Interviewer: What is the target, and where is the site?

Designer: It is FliJ, a flagellar protein from Pontibacillus. The site is a helical surface that mixes charged, polar and hydrophobic side chains.

Interviewer: The target sequence is: MADIATFHKLLQLKETDKNVAHKIYQESIEEFEQVATTMYELLKKKEQAEEYYQHQLQQSTQVTELHMTHNYIEQLNKQITQMQSSVQEARNHMENKQEELTFAHVEMKKYEKIIDRKEHNLYSLQMENEKKQMDEISMQQFISQGNR

The starting nanobody, numbered sequentially along its chain, is: QVQLQESGGGLVQAGGSLRLSCAASGNDIRGYVMGWYRQAPGKERELVASISYRGRTNYADSVKGRFTISRDNAKNTVYLQMNSLKPEDTAVYYCAAGLPVIVGGTLVMAPGNNYWGQGTQVTVSS

The predicted pose of the binder on its target:
Amino acid sequence: MADIATFHKLLQLKETDKNVAHKIYQESIEEFEQVATTMYELLKKKEQAEEYYQHQLQQSTQVTELHMTHNYIEQLNKQITQMQSSVQEARNHMENKQEELTFAHVEMKKYEKIIDRKEHNLYSLQMENEKKQMDEISMQQFISQGNR
Amino acid sequence: QVQLQESGGGLVQAGGSLRLSCAASGNDIRGYVMGWYRQAPGKERELVASISYRGRTNYADSVKGRFTISRDNAKNTVYLQMNSLKPEDTAVYYCAAGLPVIVGGTLVMAPGNNYWGQGTQVTVSS
């Protein structure tokens, strides 16, 4: 059986695992926020370009200018499609890292419980032994004083 | 439109150091991944290092521990500190900026529609 000191070392390792998983999860949230924000900004640019294109259609706008705006919108569409895949990947990655953090936290708590039980059992045994010693001392004092 | 301007290249002896800078100008590039690629004669352009807007870095295995990428978002400038240079580091170094994408759980620069600098020559003599 491993002693209490050995379990404290194992807890330390599990705390490190949990802290690493927590940092990785936080980084995955930041990655998701970066790609989501980029996606949002591209969607805003597309909306503005589409509104401008409709304005150009209502005016006597040269064909060259209409082509430039159309090409810009098509460029944005390609970027949005690329970013849709990136947002989904970042979300999946973040969810996977959250699960890994949960697992690491549960593992750490298991060792904390084992240590708490072992310390409680040791304390209880120590208190029993101290009571036993005090009872023995009291009996000897009683015998020594009462006989004589 | 974004324009990228590299500086800091040159000739250096093996074991020496150089610091490359890349200043971005033009439209807002917040959220873009910035980085350095290099191309030696007769070889394909390869990623050296990249850094996300929030500071997440990636390095090619060949430069880990020797090169450090950093980013000053207030100045829209990325830096590459190159230490312990080897003759095989000789190449034209290009600054690049691109949309952030996730590949295999890693945040990297998108493969296409990137902005590129003109390149700066780094030559490491034996």

How should I read the outcomes?

Designer: Every structure and verdict here is a computed view of the interface, with no laboratory measurement behind it. Each candidate is compared with the parent sequence, the best so far. The starting nanobody has no reliable predicted placement on the target.

Interviewer: What happens with Y53P+V101Y, in CDR2 and CDR3?

Designer: The pair is computed to be favorable and becomes the parent sequence. A defined pose appears, with binder Pro53 against target Gln34 and binder Tyr101 against target Gln82 and Ser86. Proline may help by stiffening its loop, though either swap could be responsible.

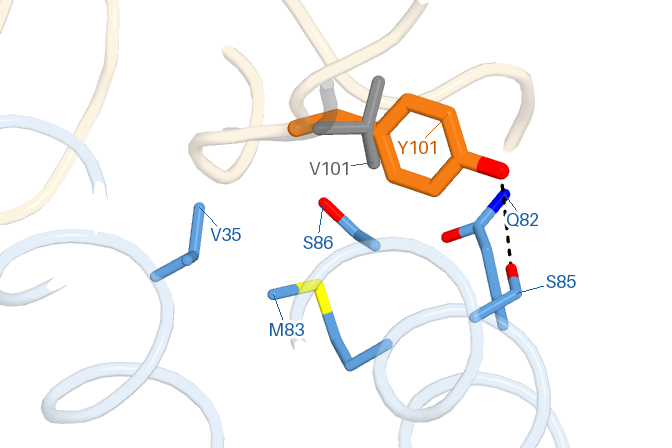
V101Y is shown near target Gln82 and Ser86, with the old side chain gray, the new one orange and target residues blue. Here and below, any dashes link polar atoms that lie close in one sampled model; the text goes by what most predictions agree on, which may be fewer bonds.

Interviewer: And G31I+Y101V, which alters CDR1 and restores the valine?

Designer: It comes out ahead in the prediction and is kept. Binder Gly31 only grazes target Thr38, whereas isoleucine's branched side chain lies against Thr38, Glu41 and Leu42, plausibly filling empty space. Binder Val101 keeps target Ser86 but gives up Gln82. Some other contacts fade, but binder Arg30 gains a salt bridge to target Glu41, and binder Asn27 and Tyr115 gain hydrogen bonds to target Lys45 and Gln75, respectively.

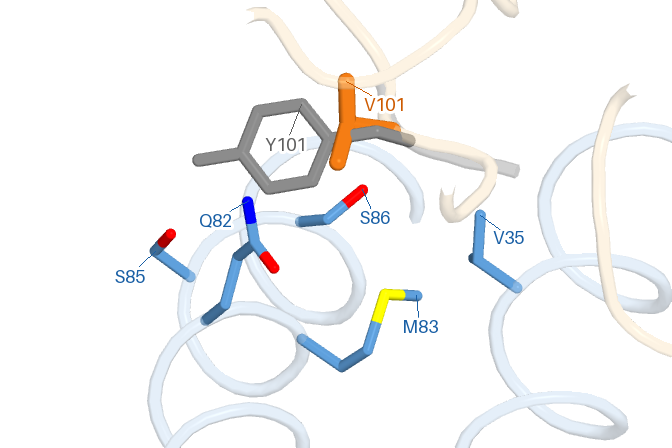
Y101V is shown with target Gln82, Met83 and Ser86.

Interviewer: What about P100V+L107H in CDR3?

Designer: That is predicted to diminish binding sharply, so the parent sequence stays. Binder Pro100 and Leu107 rest on target Thr38 and Gln34, respectively, while the candidate has no dependable pose. Losing proline's rigidity or making a greasy contact polar could each explain it.

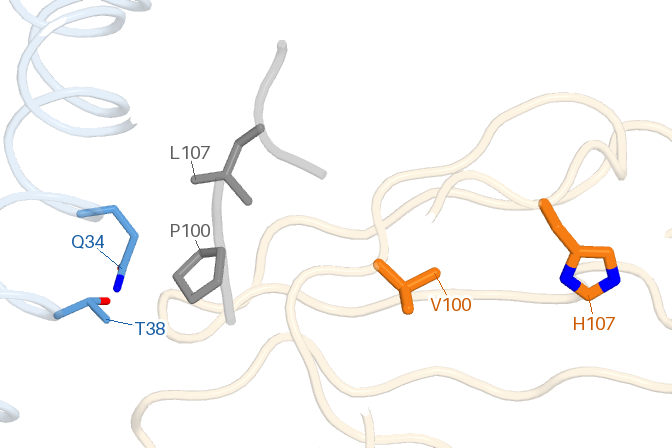
P100V+L107H is laid onto the earlier pose beside target Gln34 and Thr38.

Interviewer: How does R54E+I102K fare, in CDR2 and CDR3?

Designer: It falls far behind in the prediction and is dropped. Binder Arg54 forms a salt bridge with target Glu33 and a hydrogen bond with Gln34, so glutamate would probably bring like charges together. Lysine adds a charge where binder Ile102 nestles against target Glu31, Val35, Glu89 and Ala90. No convincing pose remains.

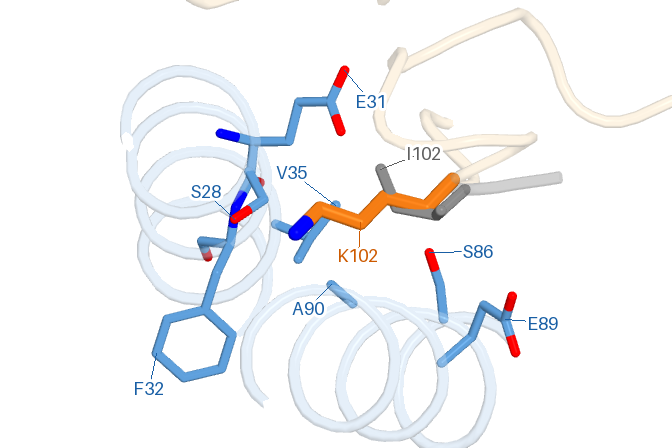
I102K is overlaid on the earlier pose among target Glu31, Val35, Glu89 and Ala90.

Interviewer: What of N27Y+G104W, in CDR1 and CDR3?

Designer: These swaps are computed to be strongly unfavorable, and neither is retained. In the parent sequence, binder Asn27 hydrogen-bonds to target Lys45 and binder Gly104 brushes target Glu89. With large rings at both positions the placement becomes uncertain, perhaps through crowding or lost loop flexibility.

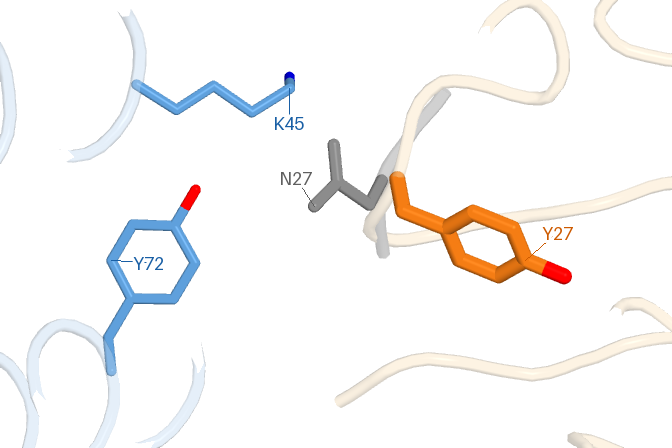
N27Y is placed on the earlier pose near target Lys45 and Tyr72.

Interviewer: And Y32T+N113E, in those same loops?

Designer: The prediction puts it far behind, so it is set aside. Binder Tyr32 and Asn113 only skim target Gln79 and Gln82, respectively, yet the candidate has no trustworthy pose. Such light contacts don't explain the loss; these residues may support the loops' shape.

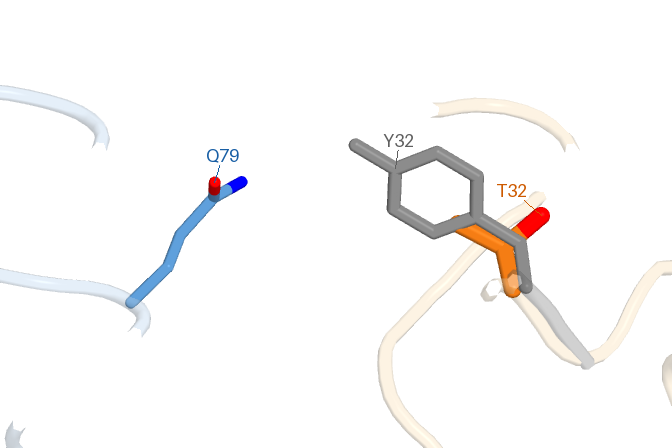
Y32T is superimposed on the earlier pose beside target Gln79.

Interviewer: What does R54E+I102R do?

Designer: It is predicted to diminish binding greatly and is discarded. Binder Arg54's bridge to target Glu33 and Ile102's snug seat are both at stake again, and no reliable pose emerges. Arginine at 102 might seem suited to the target glutamates nearby, but with R54E also present, its own effect is unknown.

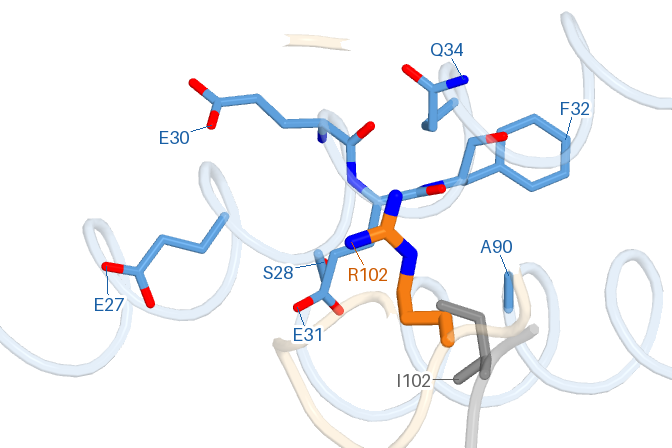
I102R is laid onto the earlier pose near target Glu27, Glu31 and Ala90.

Interviewer: How about V103T+T106S in CDR3?

Designer: This candidate comes out ahead in the prediction and becomes the parent sequence. Binder position 103 has no lasting target contact either way, and 106 still just grazes target Glu31, so the effect is presumably indirect. Binder Ile31 gains a backbone hydrogen bond to target Thr38 and binder Ser52 hydrogen-bonds to target Gln34, while binder Ile102 loses its backbone bond to target Ser86.

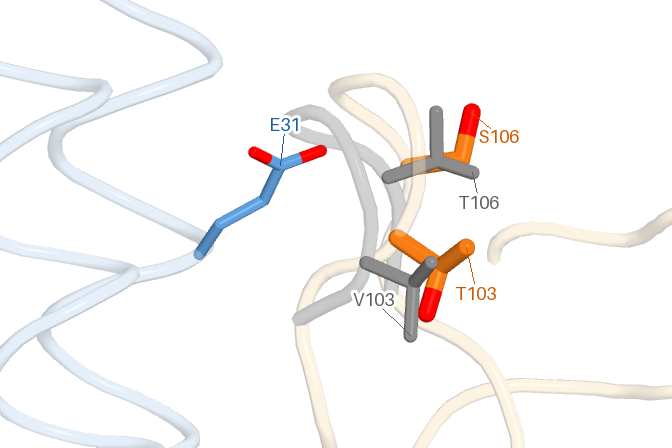
V103T+T106S is shown with target Glu31.

Interviewer: And I102Y+Y115Q, also in CDR3?

Designer: The combination is computed to be unfavorable and is not kept. Binder Tyr102 keeps isoleucine's contacts with target Glu31 and Ala90, reaches Glu89, and hydrogen-bonds to Ser86 and His93. But the shorter binder Gln115 loses tyrosine's hydrogen bonds to target Gln75 and Gln79, and binder Ile31 lets go of target Thr38. Those losses may outweigh the gains.

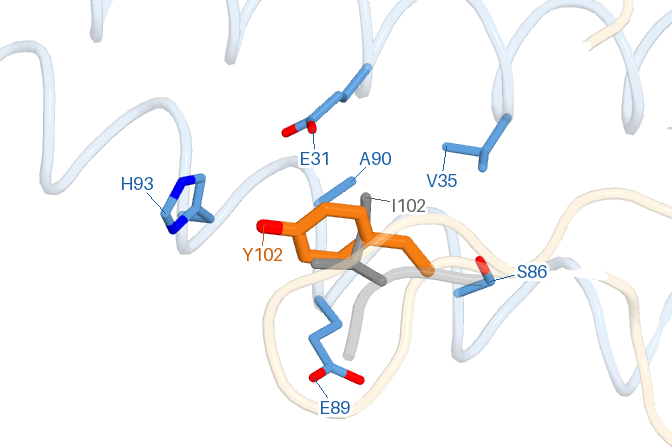
I102Y is shown among target Glu31, Ser86, Ala90 and His93.

Interviewer: What comes of N27D+S52A, in CDR1 and CDR2?

Designer: It is predicted to boost binding, and both swaps carry forward. Binder Asp27 turns asparagine's hydrogen bond with target Lys45 into a salt bridge, adding a complementary charge at about the same size. Binder Ala52 gives up serine's hydrogen bond to target Gln34, while binder Leu99 and Asn113 gain contacts with target Gln82. The salt bridge is a plausible cause, though it isn't tested alone.

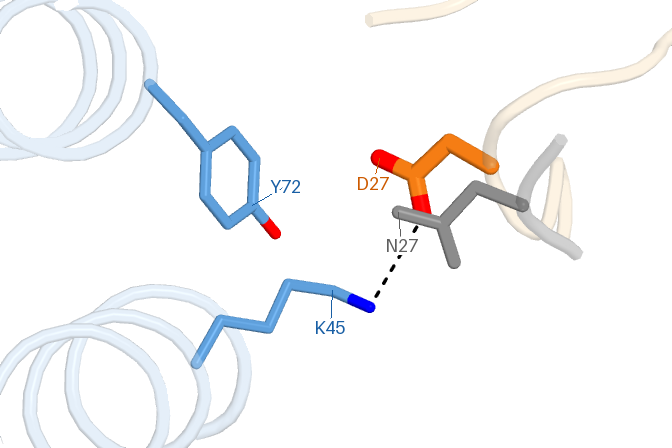
N27D is shown beside target Lys45 and Tyr72.

Interviewer: What about I102L+L107M in CDR3?

Designer: That one comes out behind in the prediction, leaving the parent sequence in place. Binder Leu102 retains target Ala90 and His93 but loses Glu31, and binder Met107 trades target Gln34 for Val35. Target Gln82 also changes binder partners, from Leu99 and Asn113 to Ala110 and Pro111. Both swaps stay hydrophobic, which suggests shape matters here.

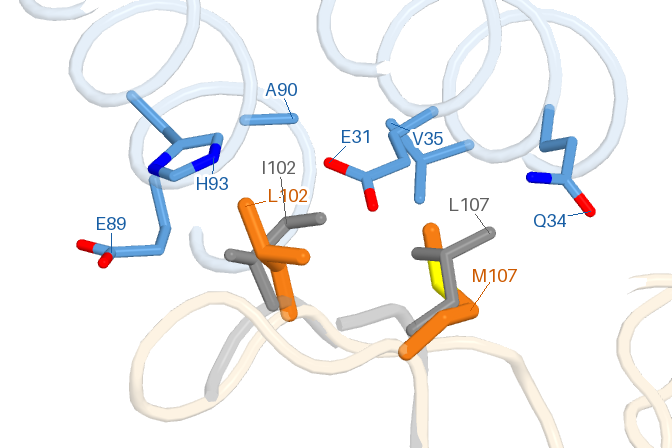
I102L+L107M is shown with target Glu31, Gln34, Val35, Ala90 and His93.

Interviewer: And R54K+L99F, in CDR2 and CDR3?

Designer: It is computed to be highly unfavorable and is dropped. Binder Lys54 still holds target Gln34 but misses the Glu33 salt bridge, so positive charge alone may not suffice. Binder Phe99 keeps target Gln79 and Met83 and reaches Thr38 and Leu42, but leaves Gln82. The bridge from binder Arg30 to target Glu41 goes too, possibly because the ring nudges the interface.

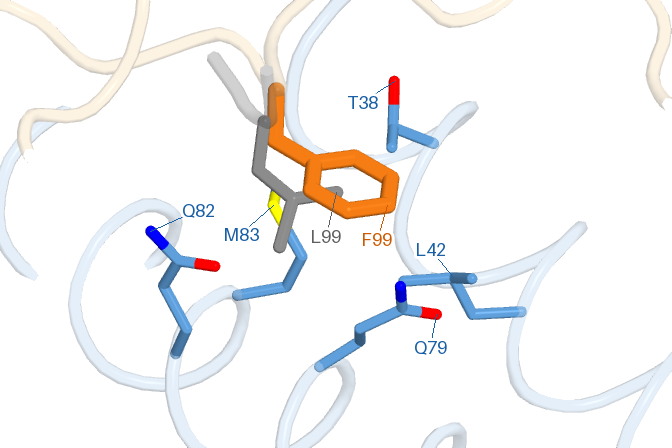
L99F is shown among target Thr38, Leu42, Gln79, Gln82 and Met83.

Interviewer: How does R54Y+G112L, in the same loops, turn out?

Designer: Far behind in the prediction, so the parent sequence stands. The nanobody shifts, and binder Tyr54 meets target Lys131 and Asp135 in place of Glu33 and Gln34. Binder Leu112 lacks even glycine's faint touch on target Gln82, and CDR1 loses contacts with target Thr38, Glu41 and Leu42. Removing arginine may release an anchor.

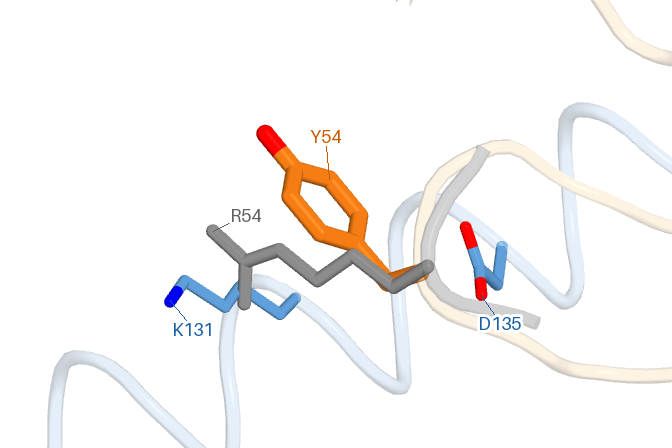
R54Y is shown near target Lys131 and Asp135, with the old binder laid onto the new pose.

Interviewer: What about A52S+I102L, in CDR2 and CDR3?

Designer: This pair is predicted to diminish binding and is not adopted. Binder Ser52, like alanine, only brushes target Gln34. Binder Leu102 keeps target His93 but loses Glu31 and Ala90, again suggesting a poorer fit than isoleucine's. The salt bridges from binder Arg30 to target Glu41 and binder Arg56 to target Glu27 also disappear.

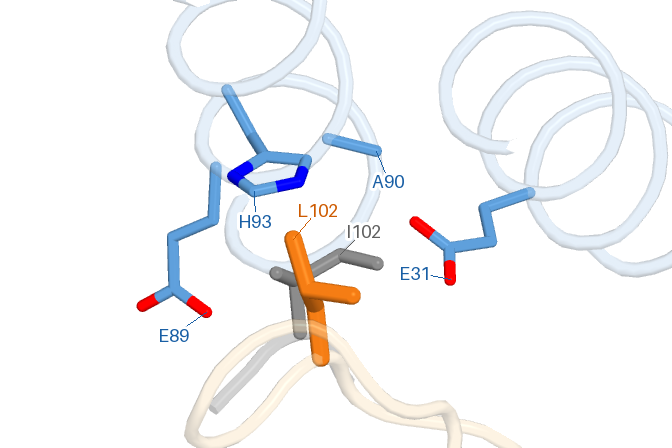
I102L is shown with target Glu31, Ala90 and His93.

Interviewer: And P53K+G112P, in those loops again?

Designer: The swaps are computed to be very unfavorable and are left out. Binder Lys53 leans on target Gln34 more than proline does, but neighboring Arg54 loses its backbone bond to that residue. Binder Pro112 has no steady contact where glycine grazes target Gln82, and CDR1 loses the Glu41 bridge and the Leu42 contact on the target. Moving prolines in and out may reshape both loops.

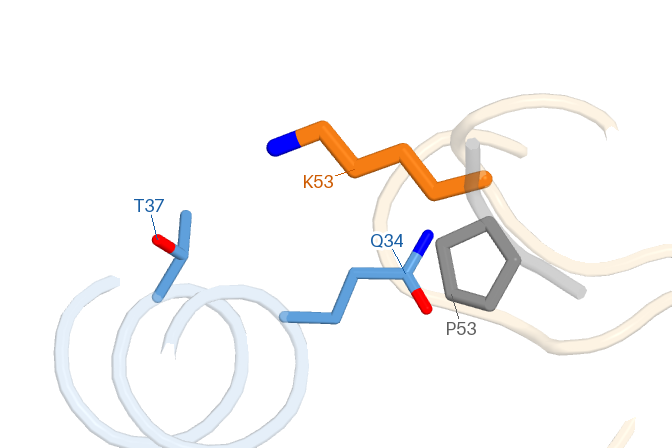
P53K is shown beside target Gln34 and Thr37.

Interviewer: Which design is best overall?

Designer: The one carrying N27D+G31I+S52A+Y53P+V103T+T106S. It comes out far ahead of the start in the prediction, with a moderately confident interface. Its sequence is: QVQLQESGGGLVQAGGSLRLSCAASGDDIRIYVMGWYRQAPGKERELVASIAPRGRTNYADSVKGRFTISRDNAKNTVYLQMNSLKPEDTAVYYCAAGLPVITGGSLVMAPGNNYWGQGTQVTVSS

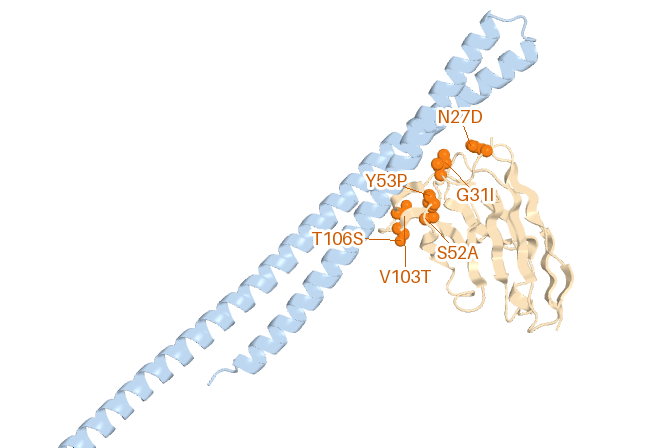
The whole final complex is shown with the target pale blue, the binder pale orange and side chains that differ from the start as orange spheres.

Interviewer: So what does this target want from a binder?

Designer: The predictions favor complementary charges: binder Asp27 for target Lys45, and binder Arg30, Arg54 and Arg56 for target Glu41, Glu33 and Glu27, respectively.

They also favor compact hydrophobic side chains along the helices. Binder Ile31 covers target Thr38 and Leu42, Leu99 meets Gln79 and Met83, Pro100 meets Val35 and Met83, Ile102 meets Glu31, Ala90 and His93, and Leu107 meets Glu31 and Gln34. Polar binder groups serve other target glutamines, with Asn113 bonding to Gln82 and Tyr115 to Gln75 and Gln79.

Since swaps come in pairs, individual blame is uncertain. Still, the predictions argue against replacing binder Arg54 or Ile102, disturbing Pro53, Pro100 or Gly112, or putting bulky rings at 27, 99 or 104. They favor keeping all three loops engaged over gaining a local contact at another loop's expense.